Design review of a nanobody against an endonuclease

The target was an endonuclease, possibly a single domain of it, with this sequence: MTRINTIDPSLLLNEHLIAELRELPRIPNAVLSGKAKINLSKIPAVYTLGTGHVTFFYNKLGYLRDRHVALRAEYLTRNGKEYMDGAYEDFDLSPLSNSLFHRHLCADWQPTPESVKINVERIRERFELRKRAYRFGTEIINDEAAWDTYYEKLKEKYDFL

The starting nanobody, numbered sequentially and not by an antibody scheme, was: QVQLQESGGGTVQPGGSLKLSCSAAPETYRRIAMAGWFRQAPGQEREFVAGINRIDGSTYYADSVKGRFTISRDNAMNAVYLQMNSVKAEDTAVYYCAAELPRSSGNPFDIDAYWGQGTQVTVSS

Folding the sequences together gives this model.
């Protein structure tokens, strides 16, 4: 399952940061390898967690590159070392950005308030299920008080929450 | 040097139709990976209109033309076509055929881009 979050990497739960570091490169790699079938008319207009999630990003690869850089920087900040000890290969968009017909796939994007709300609601739902303890940096989010503390940090960044 | 021959431009009324053609010599055409159309209105940057993968026929369209324009290719005629339907005043521009060809076998990312001379399309009532 490939999931791209819209919450600032500095505010991701540890588990979500690591999962996204692992999963995000699958999208640009599928495009760069030619495995992704690109039909611009079928790219969804809005961010969702369900059907169309991956294809939504097929023309936002510049956003994904920048987000991946930010995710790696956040991992380094929290852990004092690079993700996978720096062995992870970065994806290079130049084959697409140099092409007349593919450079529009390298566009930037800005997460909308609605897309951020979707992800915050998802995190809250997973927390309510309490299938495992969640961490934010060194803090363990295991009860409502810990959740409220974390949520206040989200509200400091996102005034529409 | 690669030569792309464009034709089909002209004047058309709003709501009307026009078909543009872009052809190349057979030896050039069979090397094409991607081909398509760009357009440029006065005082604006050249913008993407439509593209097609010559080999598998998959197509790509700018949002502004989706549902109104259709790109196609005819490998037997060594040509790419842009069918323009339901044209609007904002479609007025010089339309350029473009193609991308690999420089050498074995590196699909090492490509050269080539342009046609441009053909004027004018939408006027």
């Amino acid at each position: 399952m490939t999931r791209i979050n819209t919450i600032d990497p500095s505010l991701l739960l540890n588990e979500h940061l690591i999962a996204e570091l692992r999963e995000l490169p699958r999208i640009p790699n599928a495009v760069l390898s030619g495995k992704a079938k690109i039909n611009l008319s079928k790219i969804p207009a809005v961010y969702t967690l369900g059907t169309g999630h991956v294809t939504f990003f097929y023309n936002k690869l510049g956003y994904l590159r920048d987000r991946h850089v930010a995710l790696r920087a956040e991992y380094l900040t929290r852990n004092g070392k690079e993700y996978m000890d720096g062995a992870y290969e970065d994806f290079d968009l130049s084959p697409l950005s140099n092409s007349l017909f593919h450079r529009h796939l390298c566009a930037d994007w800005q997460p909308t308030p609605e897309s951020v709300k979707i992800n915050v609601e998802r995190i809250r739902e997973r927390f309510e299920l309490r299938k495992r303890a969640y961490r934010f940096g060194t803090e363990i989010i295991n009860d409502e008080a810990a959740w409220d503390t974390y949520y206040e940090k989200l509200k400091e960044k996102y005034d529409f929450l | 040097q690669v030569q792309l021959q464009e034709s089909g431009g002209g004047t058309v009324q709003p709501g009307g139709s026009l078909k543009l053609s872009c052809s190349a010599a057979p030896e050039t055409y069979r090397r094409i990976a991607m081909a398509g159309w760009f357009r440029q209105a006065p005082g604006q940057e050249r913008e993407f209109v439509a593209g097609i993968n010559r080999i598998d026929g998959s197509t790509y369209y700018a949002d502004s033309v989706k549902g109104r324009f259709t790109i196609s290719r005819d490998n037997a005629m060594n040509a790419v076509y842009l069918q323009m339907n339901s044209v609007k005043a904002e479609d007025t521009a010089v339309y350029y055929c473009a193609a991308e060809l690999p420089r050498s076998s074995g590196n699909p990312f090492d490509i050269d881009a080539y342009w046609g001379q441009g053909t004027q399309v004018t939408v006027s009532s």

All structures and binding outcomes described here were computed predictions, and none was measured.

Design 1 made the edits A35V in CDR1 and E100R in CDR3, and was flagged for a large predicted loss of affinity. In the parent sequence, binder E100 hydrogen-bonded to target S99 and the backbone of target L100, and lay against the target's S99–F101 loop. Binder A35 only grazed target F101. The variant could not be placed reliably on the target. Arginine probably could not replace glutamate as a hydrogen-bond acceptor, although the valine may have contributed.

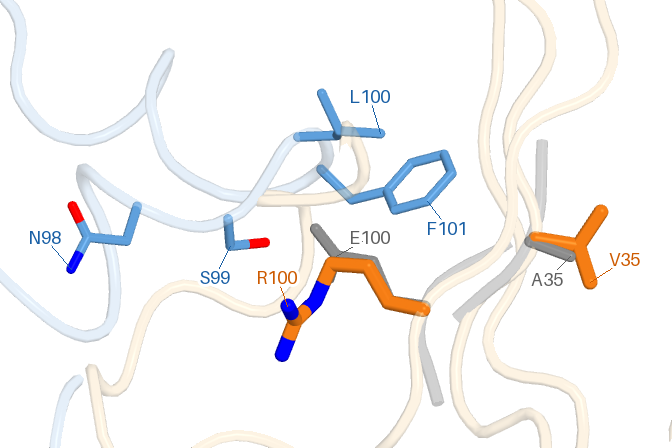
Binder edits E100R and A35V are overlaid on the parent pose beside target N98–F101, with old side chains gray, new ones orange and target residues blue. Here and below, any dashes link polar atoms that lie close in one sampled model; the text counts only contacts that most of the models share.

Design 2 combined E100D with S105P, both in CDR3. For this variant, the predicted strength of binding shrank. Binder S105 had made no consistent contact, and no dependable pose emerged after the edits. Aspartate kept the charge of E100 but was one carbon shorter, so it may have fallen short of the target loop. Proline could also have restricted the shape of CDR3.

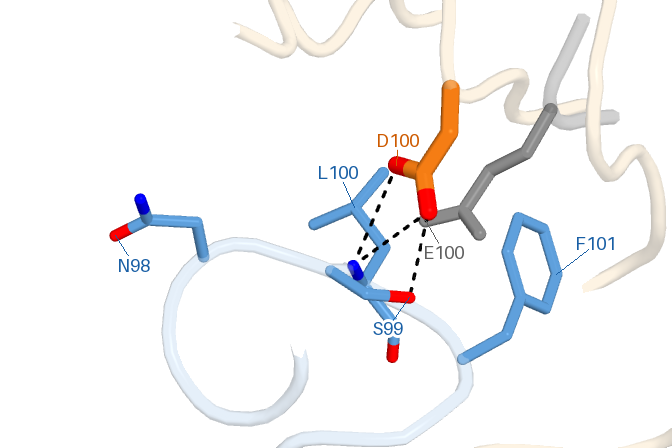
Binder edit E100D is shown with target N98, S99, L100 and F101.

Design 3 paired Y60F in CDR2 with E100K, which seemed to hurt predicted binding badly. Binder Y60 had rested against target I38 and L40, and phenylalanine kept its ring while dropping the hydroxyl. Lysine reversed the charge at position 100 and removed the acceptor facing target S99. That looked the more disruptive edit, but there was no trustworthy pose to check.

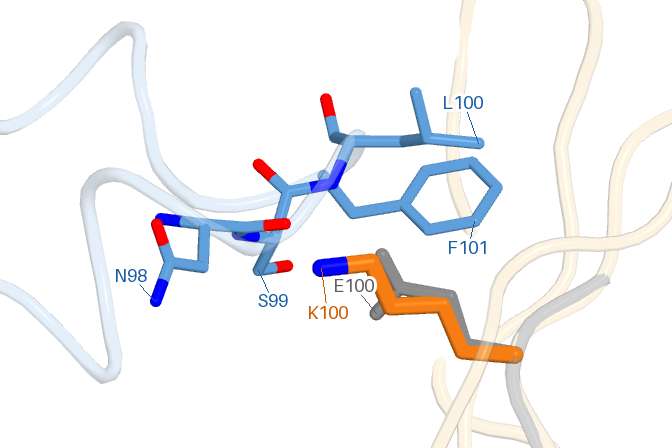
Binder edit E100K is superimposed on the parent pose near target N98–F101.

Design 4 introduced F109Y and A113Y in CDR3. The change seemed to do considerable harm to modelled binding. Binder F109 had touched target P95, and binder A113 had sat against target L100. The variant found no clear placement. A tyrosine may have been too large for the space that alanine occupied, though the two edits were not separated.

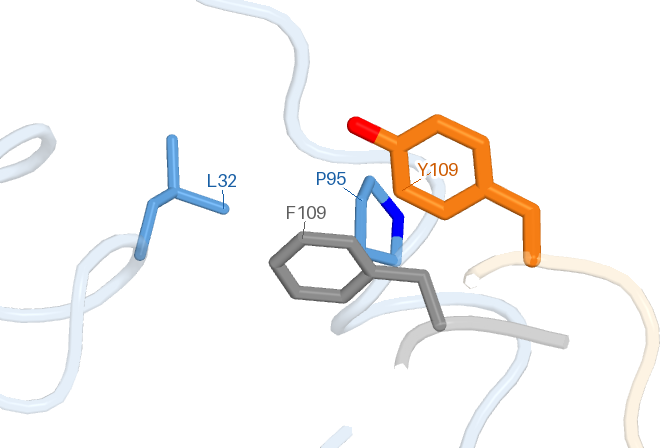
Binder edit F109Y is shown with target L32 and P95.

Design 5 carried M34N and A35I in CDR1, and drew a flag for a predicted drop in affinity. Binder M34 had lain against target F101 and H102, with A35 at the edge of the same phenylalanine. The new contacts could not be established. Asparagine plausibly offered those rings too short and polar a surface, while the branched isoleucine may have crowded its neighbors.

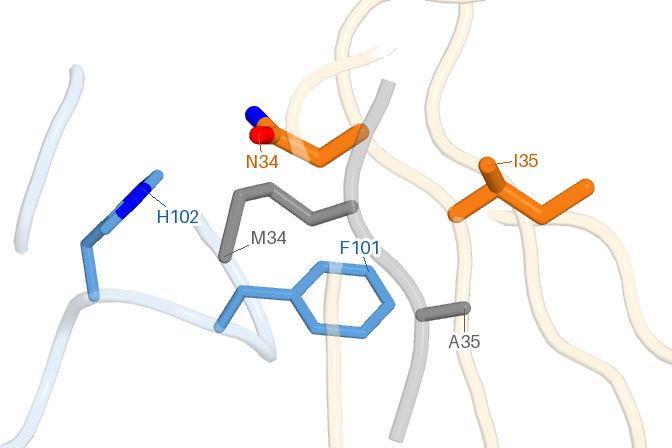
Binder edits M34N and A35I appear beside target F101 and H102.

Design 6 joined G36S in CDR1 to Y60F. For this variant, computed binding strength fell steeply. Binder G36 had only brushed target F101, while Y60 had met target I38 and L40, and the variant had no settled pose. A serine hydroxyl beside a hydrophobic ring could have been costly, as could losing the tyrosine hydroxyl, but the contacts did not explain so large an effect.

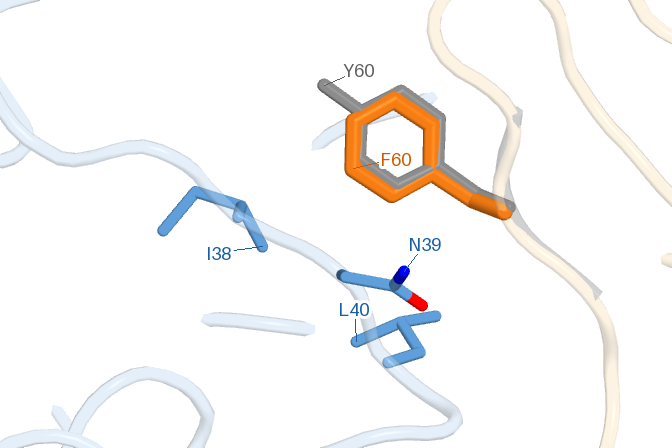
Binder edit Y60F is overlaid on the parent pose with target I38, N39 and L40.

Design 7 made Y60A and E100A, which appeared to hurt predicted binding severely. The edits removed both the ring that had met target I38 and L40 and the carboxylate that had bonded to the S99 loop. No reliable complex was obtained, presumably because two separate footholds were cut back at once. The starting nanobody remained the parent sequence.

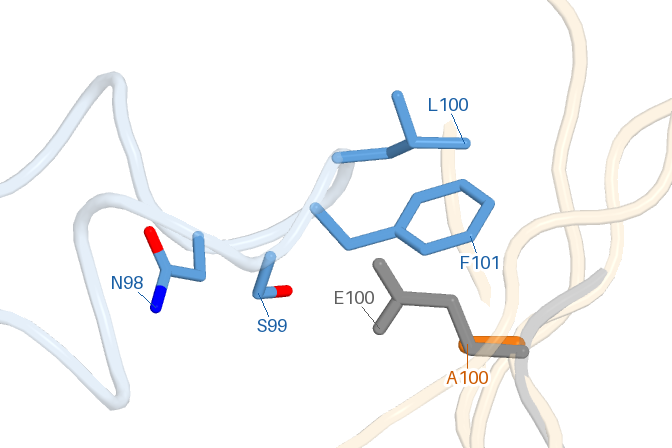
Binder edit E100A is placed on the parent pose beside target N98–F101.

Design 8 combined Y60H with F109Y. The change seemed to help predicted binding, and the nanobody shifted on the target. Binder H60 kept the contact with target L40 and exchanged I38 for H104. Where F109 had reached only target P95, Y109 lay against V31, L32, P95, L96 and H102, a largely hydrophobic patch well suited to an aromatic ring. That broader contact was a likely source of the gain, but neither edit was tested alone, and F109Y had fared poorly alongside A113Y. Both edits were carried into the new parent sequence.

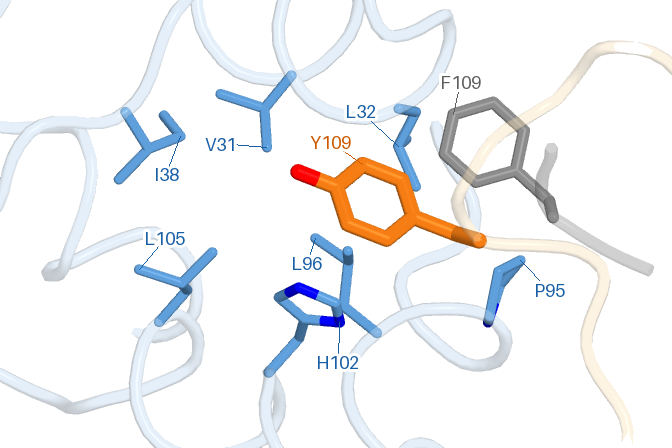
Binder edit F109Y is shown, with the earlier binder aligned to the variant's pose, among target V31, L32, I38, P95, L96, H102 and L105.

Design 9 introduced H60Q and E100Y, and was flagged for a large loss in expected affinity. Glutamine removed the binder ring that had met target L40 and H104. Tyrosine put a bulky, neutral group where E100 had still been bonding to target S99 and the L100 backbone. The variant's placement was uncertain, but the result fitted a need for glutamate at that loop.

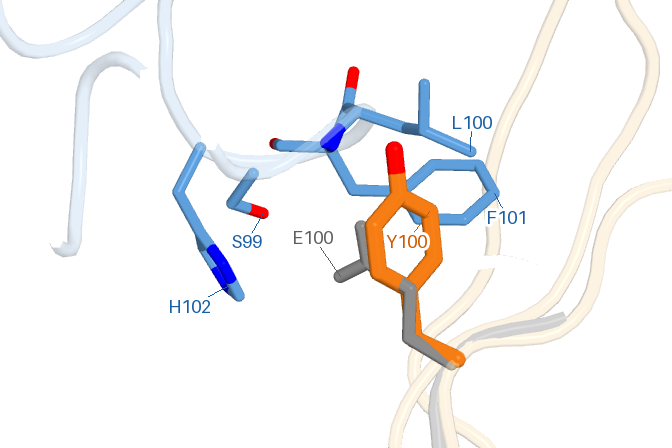
Binder edit E100Y is overlaid on the parent pose near target S99–H102.

Design 10 made G36L in CDR1 and G51S in CDR2. For this variant, modelled binding strength shrank sharply. Both binder glycines had been in marginal contact with target F101, and no convincing pose was found once they were replaced. Adding two side chains near the same ring may have overfilled the space, or position 51 may have needed glycine's backbone freedom.

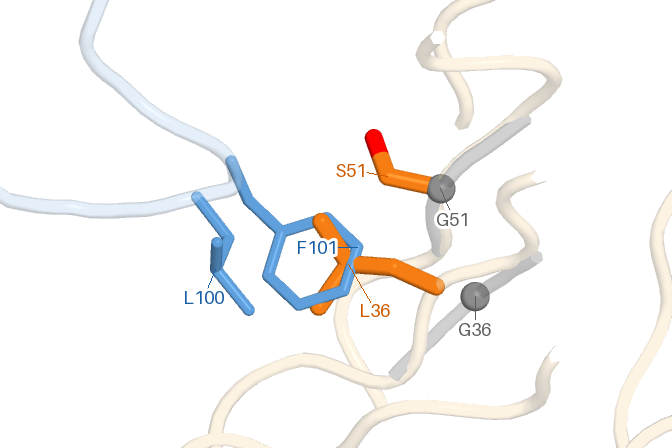
Binder edits G36L and G51S are superimposed on the parent pose beside target L100 and F101.

Design 11 paired E100R with N107H in CDR3, which seemed to hurt computed binding greatly. Binder N107 had only skimmed target L32, so it had little contact to lose. Arginine again displaced the glutamate that bonded to the target's S99 loop, and again the complex was poorly defined. E100R was the likelier cause, having now accompanied a large loss with two different partners.

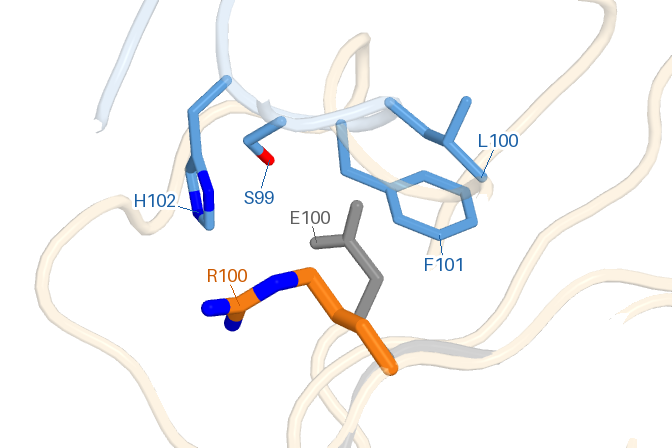
Binder edit E100R is placed on the parent pose with target S99–H102.

Design 12 carried M34Y in CDR1 and I111F in CDR3. The change appeared to help modelled binding. Binder Y34 kept methionine's contacts with target F101 and H102 and added a hydrogen bond to H102. Binder I111, which had touched target S99 at the start, had no stable contact in the parent sequence, whereas F111 reached target H102. The two rings probably enclosed that histidine better than the aliphatic side chains had, although their shares were unknown. Both edits joined the parent sequence.

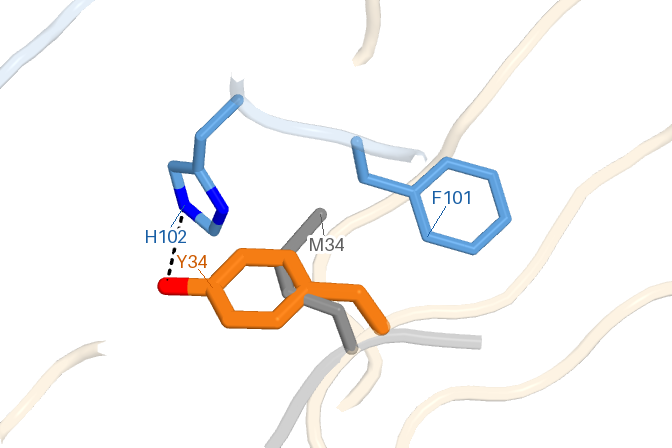
Binder edit M34Y is shown with target F101 and H102.

Design 13 made E100D and F111L, and drew a flag for a large predicted affinity loss. Binder D100 touched only target F101, having lost both the hydrogen bonds and the packing with S99 and L100. Binder L111 merely grazed target S99 and H102, and binder P108 lost a contact with target G34. The missing bonds supported the idea that glutamate's length mattered as well as its charge, while leucine seemed a poor substitute for a flat ring against histidine.

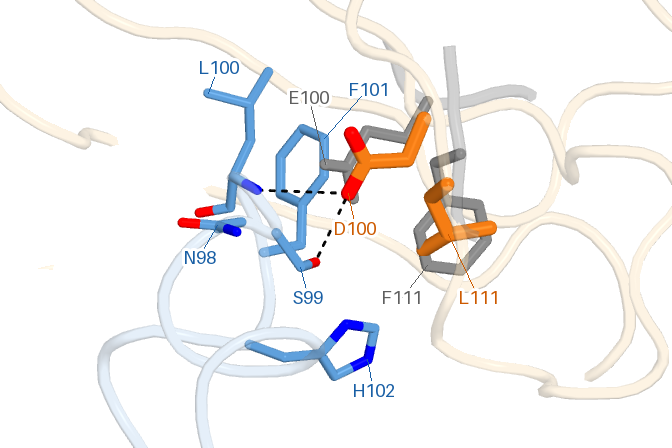
Binder edits E100D and F111L appear beside target N98–H102.

Design 14 combined G36L with L101I in CDR3. For this variant, the predicted strength of binding grew. Binder L36 lay against target L100 and F101, where glycine had hardly reached F101, and binder position 101 made no lasting contact before or after. Target F101 lost its packing with binder E100 and framework residues F38 and F48, but its backbone gained a hydrogen bond from E100. Leucine plausibly filled a hydrophobic gap, though an indirect effect of L101I could not be excluded. The result also suggested that design 10 had suffered from G51S or from that particular pairing. Both edits passed into the parent sequence.

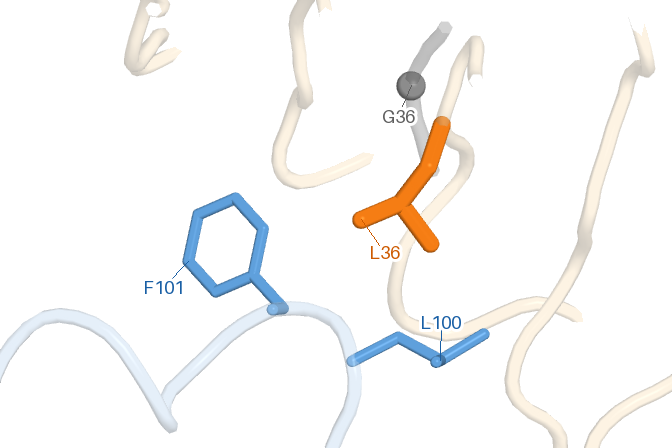
Binder edit G36L is shown with target L100 and F101.

Design 15 introduced Y109V and A113V, which seemed to hurt predicted binding heavily. In the parent sequence, binder Y109 covered target V31, L32, P95, L96 and H102 and also hydrogen-bonded to the V31 backbone. V109 retained only a glancing contact with P95, while binder V113 met target L100 as alanine had. Binder F111 lost target H102, and new packing and a backbone hydrogen bond from binder H60 to target F101 did not compensate. Valine was probably too short to span the tyrosine's patch.

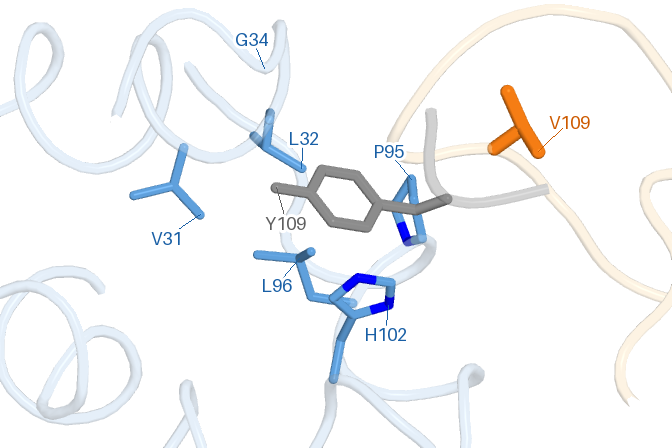
Binder edit Y109V is shown among target V31, L32, G34, P95, L96 and H102.

Design 16 made Y34M and Y109F, restoring two starting residues. The change seemed to do great harm to computed binding. Binder M34 kept target F101 but lost H102. Binder F109 kept most of its patch but lost target P95 and, lacking a hydroxyl, the bond to the V31 backbone. Elsewhere, binder H60 moved from target H104 to F101, binder E100 lost its bond to the F101 backbone, and binder F111 lost target H102. One or both tyrosines may therefore have held the wider interface in register.

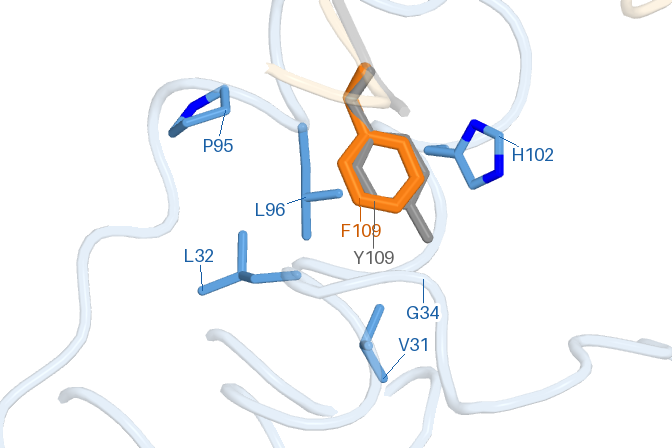
Binder edit Y109F is shown among target V31, L32, G34, P95, L96 and H102.

The best design overall was design 14, which carried M34Y, G36L, Y60H, L101I, F109Y and I111F. It was predicted to bind far better than the starting nanobody, with moderate confidence in the modelled interface. Its sequence was: QVQLQESGGGTVQPGGSLKLSCSAAPETYRRIAYALWFRQAPGQEREFVAGINRIDGSTHYADSVKGRFTISRDNAMNAVYLQMNSVKAEDTAVYYCAAEIPRSSGNPYDFDAYWGQGTQVTVSS

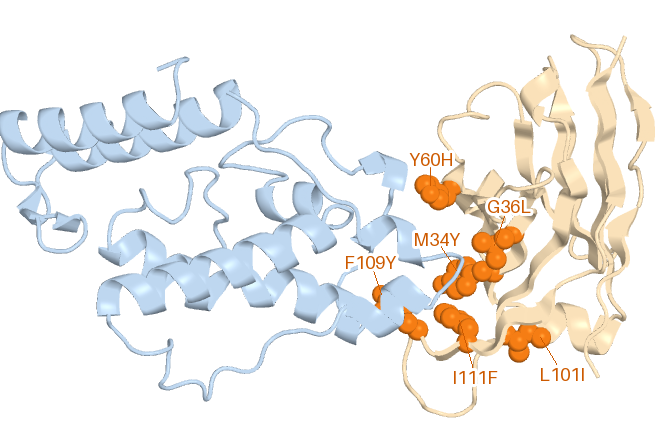
The whole final complex is shown with the target pale blue, the binder pale orange and the side chains that differ from the start as orange spheres.

The predictions favored a binder that gripped the target's S99–F101 loop with hydrogen bonds and surrounded it with hydrophobic side chains. Glutamate at binder position 100 supplied the bonds, to target S99 and the backbones of L100 and F101. Leucine at binder position 36 met target L100 and F101, while binder F38, A113 and W115 completed the surface around L100. Aromatic residues were favored beyond the loop. Binder Y109 spanned target V31, L32, P95, L96 and H102 and bonded to the V31 backbone. Binder Y34 and F111 flanked target H102, although the Y34 hydrogen bond did not persist in the final model, and binder H60 met target L40 and bonded to H104.

The predictions disfavored every design that replaced binder E100, whether with a shorter acid, a base, alanine or tyrosine. They also went against designs with smaller aliphatic residues at binder positions 109 or 111, asparagine at 34, larger residues at 35, serine at 36 or 51, tyrosine at 113, proline at 105, or phenylalanine, alanine or glutamine at 60. Because all edits came in pairs, those cautions were less certain than the repeated preference for glutamate at position 100.